The target is a flavin reductase like domain-containing protein from Alphaproteobacteria.

Target sequence: MAAALAHPVPPSPPMAPKPDLFRQGMRRLAGACTIITSVAPGQGREGWAGLTATAVASVTAEPARLLVCINRSTWAHNIISQSRILGVNILGGDALPLAKRFAGGVPPEEKFGEGNWLTATSGAPLLGSALASFDCLVSESIEASTHDIFICDVLGVLLREPGGDPLIYFDGAFLPERPIP

Starting minibinder sequence: MEKYRVQAYVPNSTKLVEFEVTFYRPGDEDGKGEGSGPWQWRVNDESVLKNAFVRRFIASLAEEFA

Here is the predicted structure of the unmutated complex.
């Protein structure tokens, strides 16, 4: 397309639901809460970024690969795109305050003021209290409209044993913490 | 007590370390007692402690119990 003319917007799919009904439907899909973390290239703690997310899936176990979907407008997306590393931190039911903190409850520079954050292979922050943490390299990025899908190779695992009840996001709300036996 | 299973490549290396670390208070070494006093830890394989990365990782993880 010539620079003097606007590009045509690609057509929407001809048969798509309204966005509000789609969102209502997706709220029925309970999600395990995570905090996705990263660090700006060449930086330590001062370059840490993170956000609360549920869009995480296992891809394959041999080799260990997972994916995350992250909104392109977030600071964490900007950092992950640059560093090509990330941590996936699966939250226990007692981590509700931390989940809210990383969902926009504090300014970015204050996010890591709570929680015990440590590093392993990549330098991405990993949460010591998580049920499990995955230390990852981004191998592929796929643009999906407002989000990117990051497909990742897993470099390491921190697994708490026994685990505990997960923190769940369902119908727009976090489910209550349960006692760990 | 709290137990962690860890697999990680040593930074800037192809060496894979695999271990279990258990944090406990005296009196709760097996998870069946009530513990008191300062948190301690043990590993299932003492040879991993020769690696400085492993020692740093455990020290960082131990801050969870400080």
């Amino acid at each position: 397309m010539a620079a003097a003319l606007a590009h045509p917007v690609p057509p929407s799919p001809p048969m798509a639901p309204k966005p509000d009904l789609f969102r209502q439907g997706m709220r029925r899909l309970a999600g395990a809460c995570t905090i996705i973390t990263s660090v700006a290239p060449g930086q330590g703690r001062e370059g840490w970024a993170g956000l609360t997310a549920t869009a995480v899936a296992s891809v394959t176990a041999e080799p260990a690969r997972l994916l995350v979907c992250i909104n392109r407008s977030t600071w964490a997306h900007n950092i992950i795109s640059q560093s090509r590393i990330l941590g996936v931190n699966i939250l226990g039911g007692d981590a509700l305050p931390l989940a809210k903190r990383f969902a926009g409850g504090v300014p970015p520079e204050e996010k890591f003021g709570e929680g015990n954050w440590l590093t392993a292979t990549s330098g991405a922050p990993l949460l010591g209290s998580a049920l499990a943490s995955f230390d990852c390299l981004v191998s592929e990025s796929i643009e999906a409209s407002t989000h990117d899908i990051f497909i990742c190779d897993v470099l390491g695992v921190l697994l708490r044993e026994p685990g505990g009840d997960p923190l769940i996001y369902f119908d727009g709300a976090f489910l209550p913490e349960r006692p760990i036996p | 007590m709290e137990k962690y299973r860890v697999q990680a490549y040593v930074p800037n290396s192809t060496k894979l370390v695999e271990f279990e670390v258990t944090f406990y208070r005296p009196g709760d070494e097996d998870g069946k007692g009530e513990g008191s006093g300062p948190w301690q830890w043990r590993v299932n394989d003492e040879s991993v402690l020769k690696n400085a990365f492993v020692r740093r990782f455990i020290a960082s993880l131990a801050e969870e119990f400080a």

All structures and changes in binding described here are computed, not measured.

## Step 1: S60E

Q: What does S60E, in the binder's second helix, do to the starting design?

A: The modelled interaction gets stronger, and this variant becomes the running best. Ser60 offers only a backbone hydrogen bond to target Asn116. Glu60 keeps it, lies against target Leu118 and hydrogen-bonds to the backbone of Thr119. The longer side chain probably helps by reaching more of this target loop.

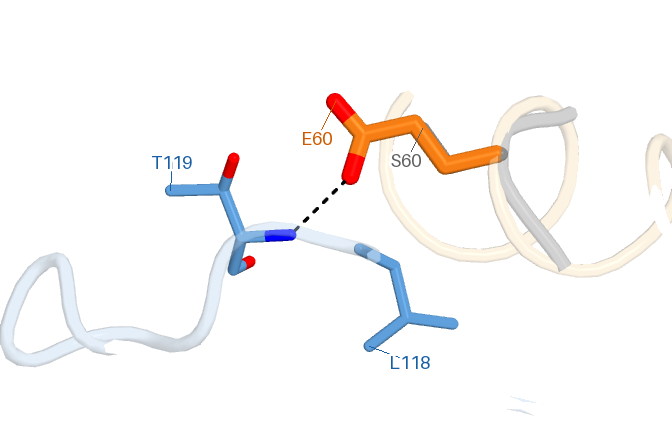
S60E beside target Leu118 and Thr119, with the old side chain gray, the new one orange and target residues blue. Only one of the repeated predictions is pictured each time, with dashes for its possible hydrogen bonds; the discussion ignores those that don't recur across predictions.

## Step 2: E2V

Q: How does E2V, early in the binder's first strand, fare?

A: It is predicted to be helpful and is carried forward. Glu2 only grazes target Arg160 and Glu161, whereas Val2 rests against Arg160. Binder Leu61 meanwhile loses contact with target Leu158. Valine may suit the hydrocarbon stretch of the arginine, and removing a negative charge near Glu161 could also contribute.

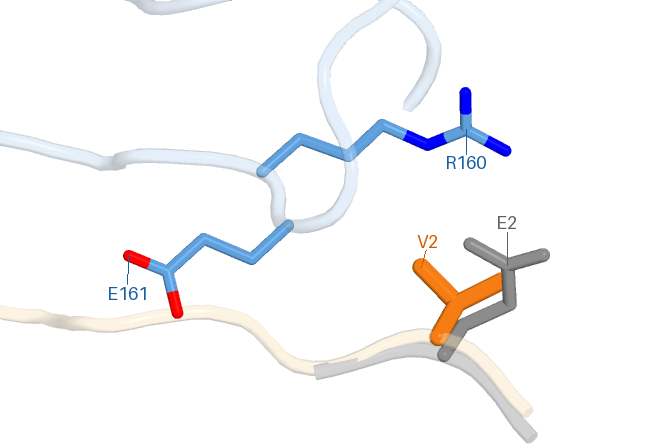
E2V with target Arg160 and Glu161.

## Step 3: V6A

Q: What happens when V6A trims a side chain farther along that strand?

A: Predicted binding hardly changes, so the running best keeps Val6. Both residues only skim target Val157 and Leu158, which suggests there is little to lose. Binder Leu61 regains its contact with Leu158, to no clear benefit.

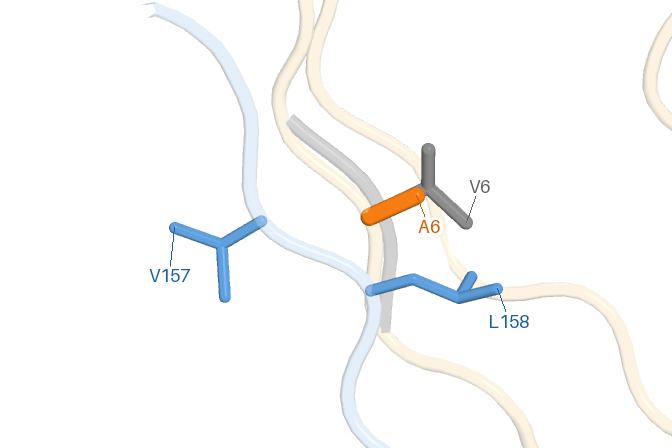
V6A with target Val157 and Leu158.

## Step 4: E64Q

Q: Does removing a charge from the binder's second helix with E64Q matter?

A: The swap is predicted to be harmless, but it is not kept. Like Glu64, Gln64 touches target Asn116 and Ser129. It adds contact with Gly128 and a hydrogen bond to the Ser129 backbone, yet these bring no evident advantage.

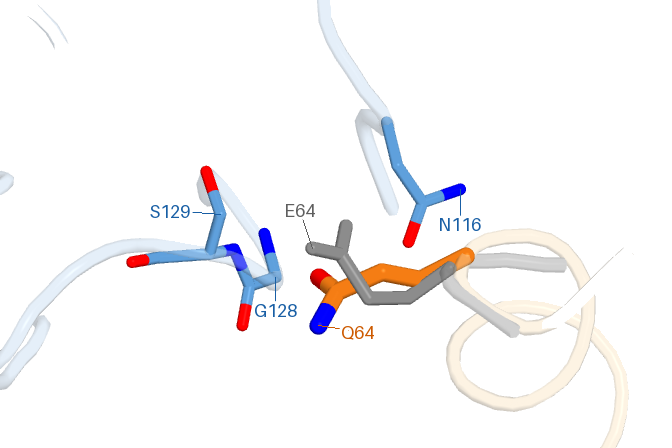
E64Q with target Asn116, Gly128 and Ser129.

## Step 5: F57I

Q: What comes of F57I, which trades a ring for a branched side chain in the same helix?

A: The modelled interaction strengthens, and Ile57 joins the running best. Phe57 presses against target Leu118 and Leu158, while Ile57 only brushes Leu118, Thr119 and Ala120.

Elsewhere, binder Tyr9 gains a backbone-to-backbone hydrogen bond with target Leu155, and binder Val6 settles against target Leu158. Binder Tyr4 shifts from target Leu158 to Gly128, and binder Glu64 leaves target Ser129. The smaller side chain may let the binder's strand seat better along the target's.

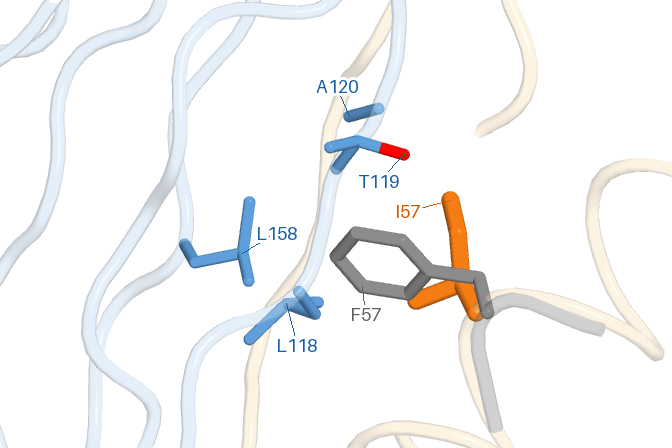
F57I with target Leu118, Thr119, Ala120 and Leu158.

## Step 6: K3Y

Q: How does the binder's first strand respond to K3Y?

A: The modelled interaction stays about level, and Lys3 remains. Tyr3 preserves the backbone hydrogen bond and packing with target Glu161 but cannot form lysine's salt bridge. Binder Arg5 also stops packing against Glu161. The salt bridge from position 3 thus appears dispensable.

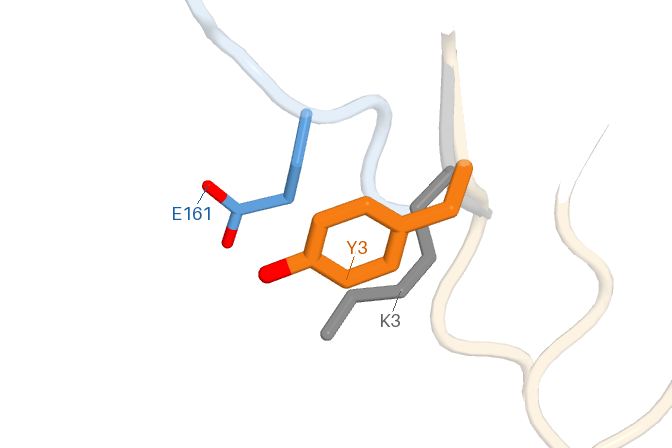
K3Y with target Glu161.

## Step 7: R56I

Q: What is the effect of R56I in the binder's second helix?

A: The modelled interaction gets much weaker, so Arg56 stays. The arginine hydrogen-bonds to the backbones of target Thr119 and Ala120 and to the Thr119 side chain. Isoleucine, short and nonpolar, finds no lasting contact.

Binder Tyr9 also loses its backbone pairing with target Leu155, and binder Phe53 parts from target Ala120. Renewed packing against target Leu158 and Ser129 does not compensate. Arginine's reach and hydrogen-bond donors probably anchor the helix to the target loop.

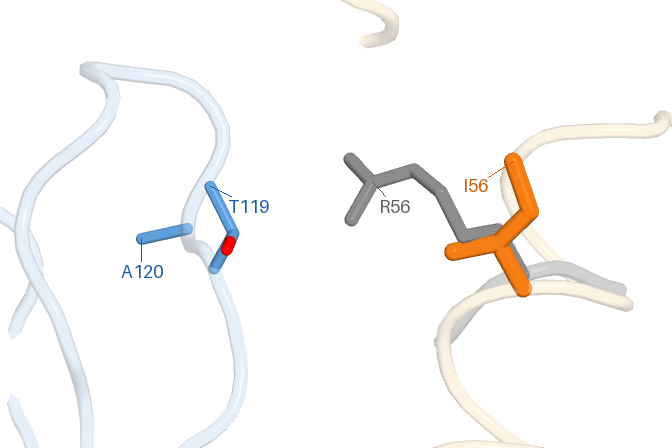
R56I with target Thr119 and Ala120.

## Step 8: V6Y

Q: What if V6Y places an aromatic ring in the binder's first strand?

A: Predicted binding is much the same, and the swap is set aside. Val6 contacts target Leu158, and Tyr6 reaches Val157 as well. Among other shifts, binder Tyr4 gains contact with Leu158, while binder Arg56 loses its hydrogen bonds to the target's Thr119 side chain and Ala120 backbone. Gains and losses may cancel.

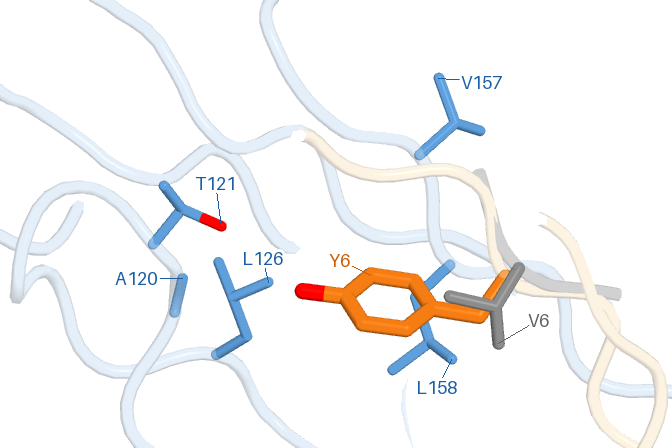
V6Y with target Ala120, Thr121, Leu126, Val157 and Leu158.

## Step 9: V6I

Q: And what about V6I at the same binder position?

A: This is predicted to be harmless, leaving the running best unchanged. Isoleucine meets target Leu158 just as valine does, and its extra carbon finds no new partner.

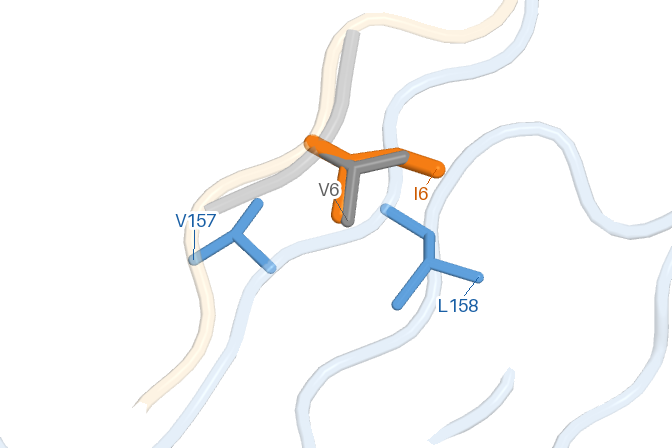
V6I with target Val157 and Leu158.

## Step 10: Y4Q

Q: What follows when Y4Q puts an amide in place of a ring on the binder's first strand?

A: The swap is predicted to be harmful and is dropped. Tyr4 lies against target Gly128 and Arg160 and hydrogen-bonds to both. Gln4 retains the bond to the Gly128 backbone and the packing against Arg160, but loses the other contacts.

Binder Lys3 also loses its packing and salt bridge with target Glu161, and binder Phe53 its contact with target Ala120. A flexible amide may fill this site less well than a flat ring.

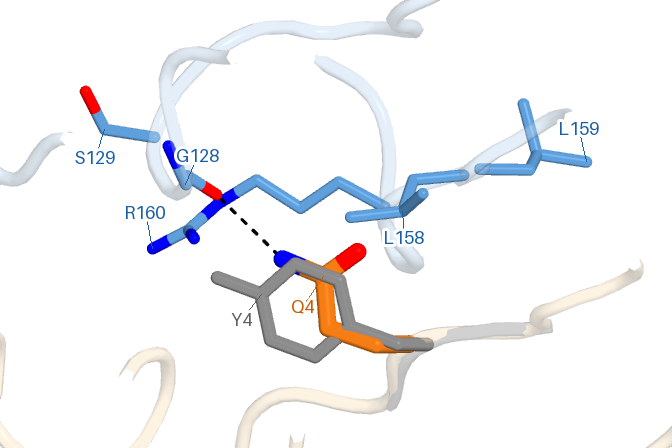
Y4Q with target Gly128, Ser129, Leu158, Leu159 and Arg160.

## Step 11: Q7M

Q: Does Q7M, a more hydrophobic choice in the binder's first strand, make a difference?

A: The modelled interaction holds steady, and Gln7 is retained. Either residue pairs with target Val157 through a backbone hydrogen bond, which likely explains why the side chain matters little.

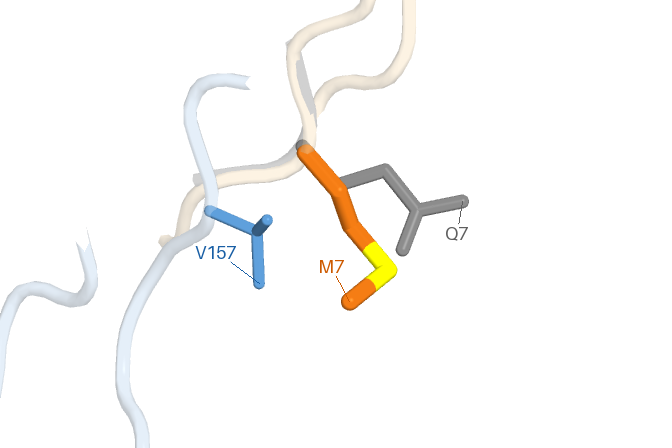
Q7M with target Val157.

## Step 12: F53H

Q: How does F53H, in the binder's second helix, turn out?

A: The modelled interaction gets weaker, so the running best keeps Phe53. Phenylalanine covers target Ala120 and Thr121, whereas histidine reaches only Ala120. The larger, less polar ring is probably a better match for the methyl groups of these residues.

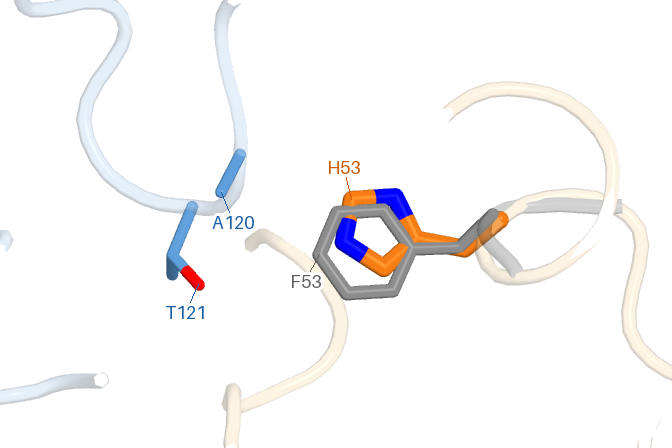
F53H with target Ala120 and Thr121.

## Step 13: K3A

Q: What does shortening a side chain in the binder's first strand with K3A do?

A: It is predicted to be harmless, though it is not adopted. Ala3 keeps the backbone hydrogen bond to target Glu161 while giving up lysine's packing and salt bridge. Binder Glu20 now lies near the like-charged Glu161 without apparent cost. As with K3Y, the backbone seems to be what counts.

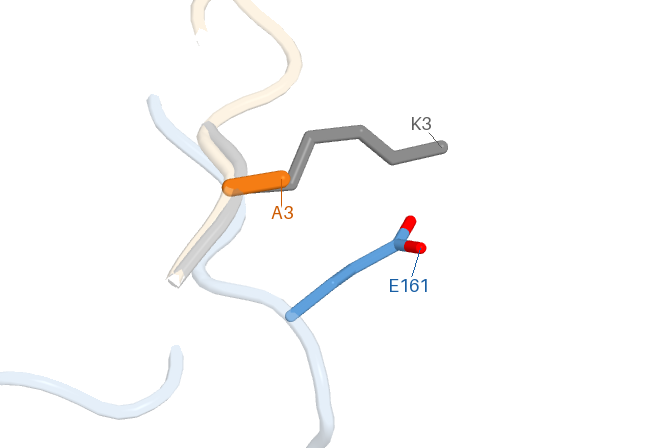
K3A with target Glu161.

## Step 14: Q7D

Q: What happens when Q7D adds a negative charge to the same strand?

A: Predicted binding is essentially unchanged, and Gln7 stays. Asp7 makes the same backbone hydrogen bond to target Val157 as glutamine and methionine, again suggesting a tolerant position.

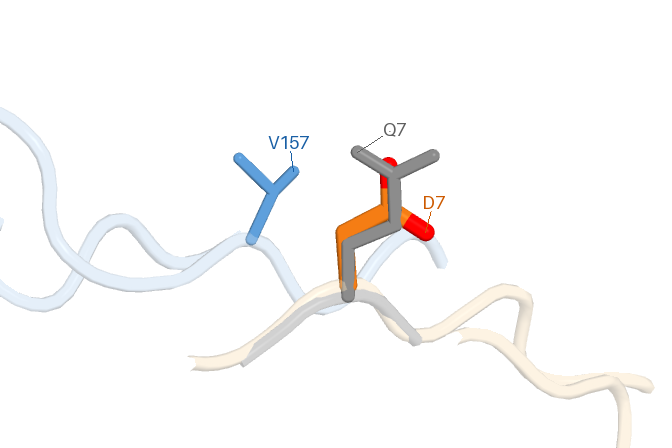
Q7D with target Val157.

## Step 15: Y4F

Q: What is the result of Y4F, which removes the hydroxyl from binder Tyr4?

A: The modelled interaction is about as strong as before, and the running best keeps tyrosine. Phe4 loses the hydrogen bonds to target Gly128 and Arg160 but still rests against both. Taken with Y4Q, this suggests that the ring's packing matters more than the hydrogen bonds.

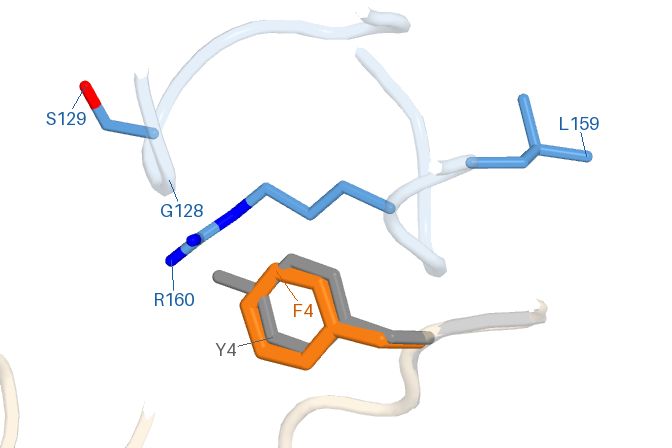
Y4F with target Gly128, Ser129, Leu159 and Arg160.

## The final design

The overall best carries S60E, E2V and F57I. Its modelled interaction is much stronger than that of the start, and its interface is predicted with confidence.

Final sequence: MVKYRVQAYVPNSTKLVEFEVTFYRPGDEDGKGEGSGPWQWRVNDESVLKNAFVRRIIAELAEEFA

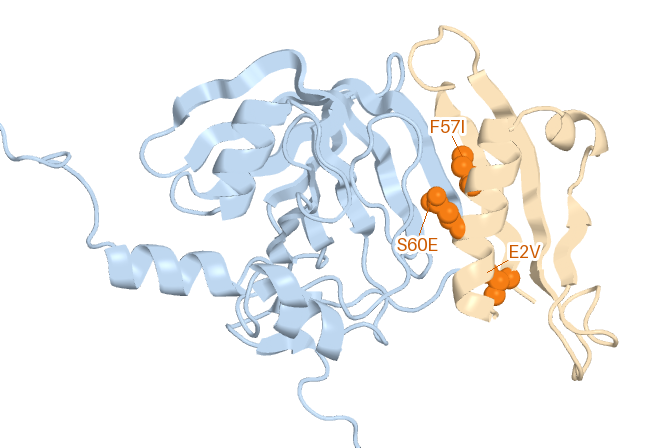
The whole final complex, with the target pale blue, the binder pale orange and the side chains that differ from the start as orange spheres.

## What this target wants

The predictions favor a binder strand whose backbone, at positions 3, 5, 7 and 9, pairs with target Glu161, Leu159, Val157 and Leu155. Along it, they prefer valine to glutamate at position 2 and an aromatic ring at 4. Positions 3, 6 and 7 tolerate every swap tried. Binder Arg5 and Tyr9 also pack against the target, but neither is varied.

On the binder helix, facing the target loop from Asn116 to Thr121, the predictions favor phenylalanine at 53, a hydrogen-bonding arginine at 56, isoleucine over phenylalanine at 57 and glutamate over serine at 60. They argue against glutamine at 4, histidine at 53 and, most strongly, giving up Arg56 for a nonpolar isoleucine.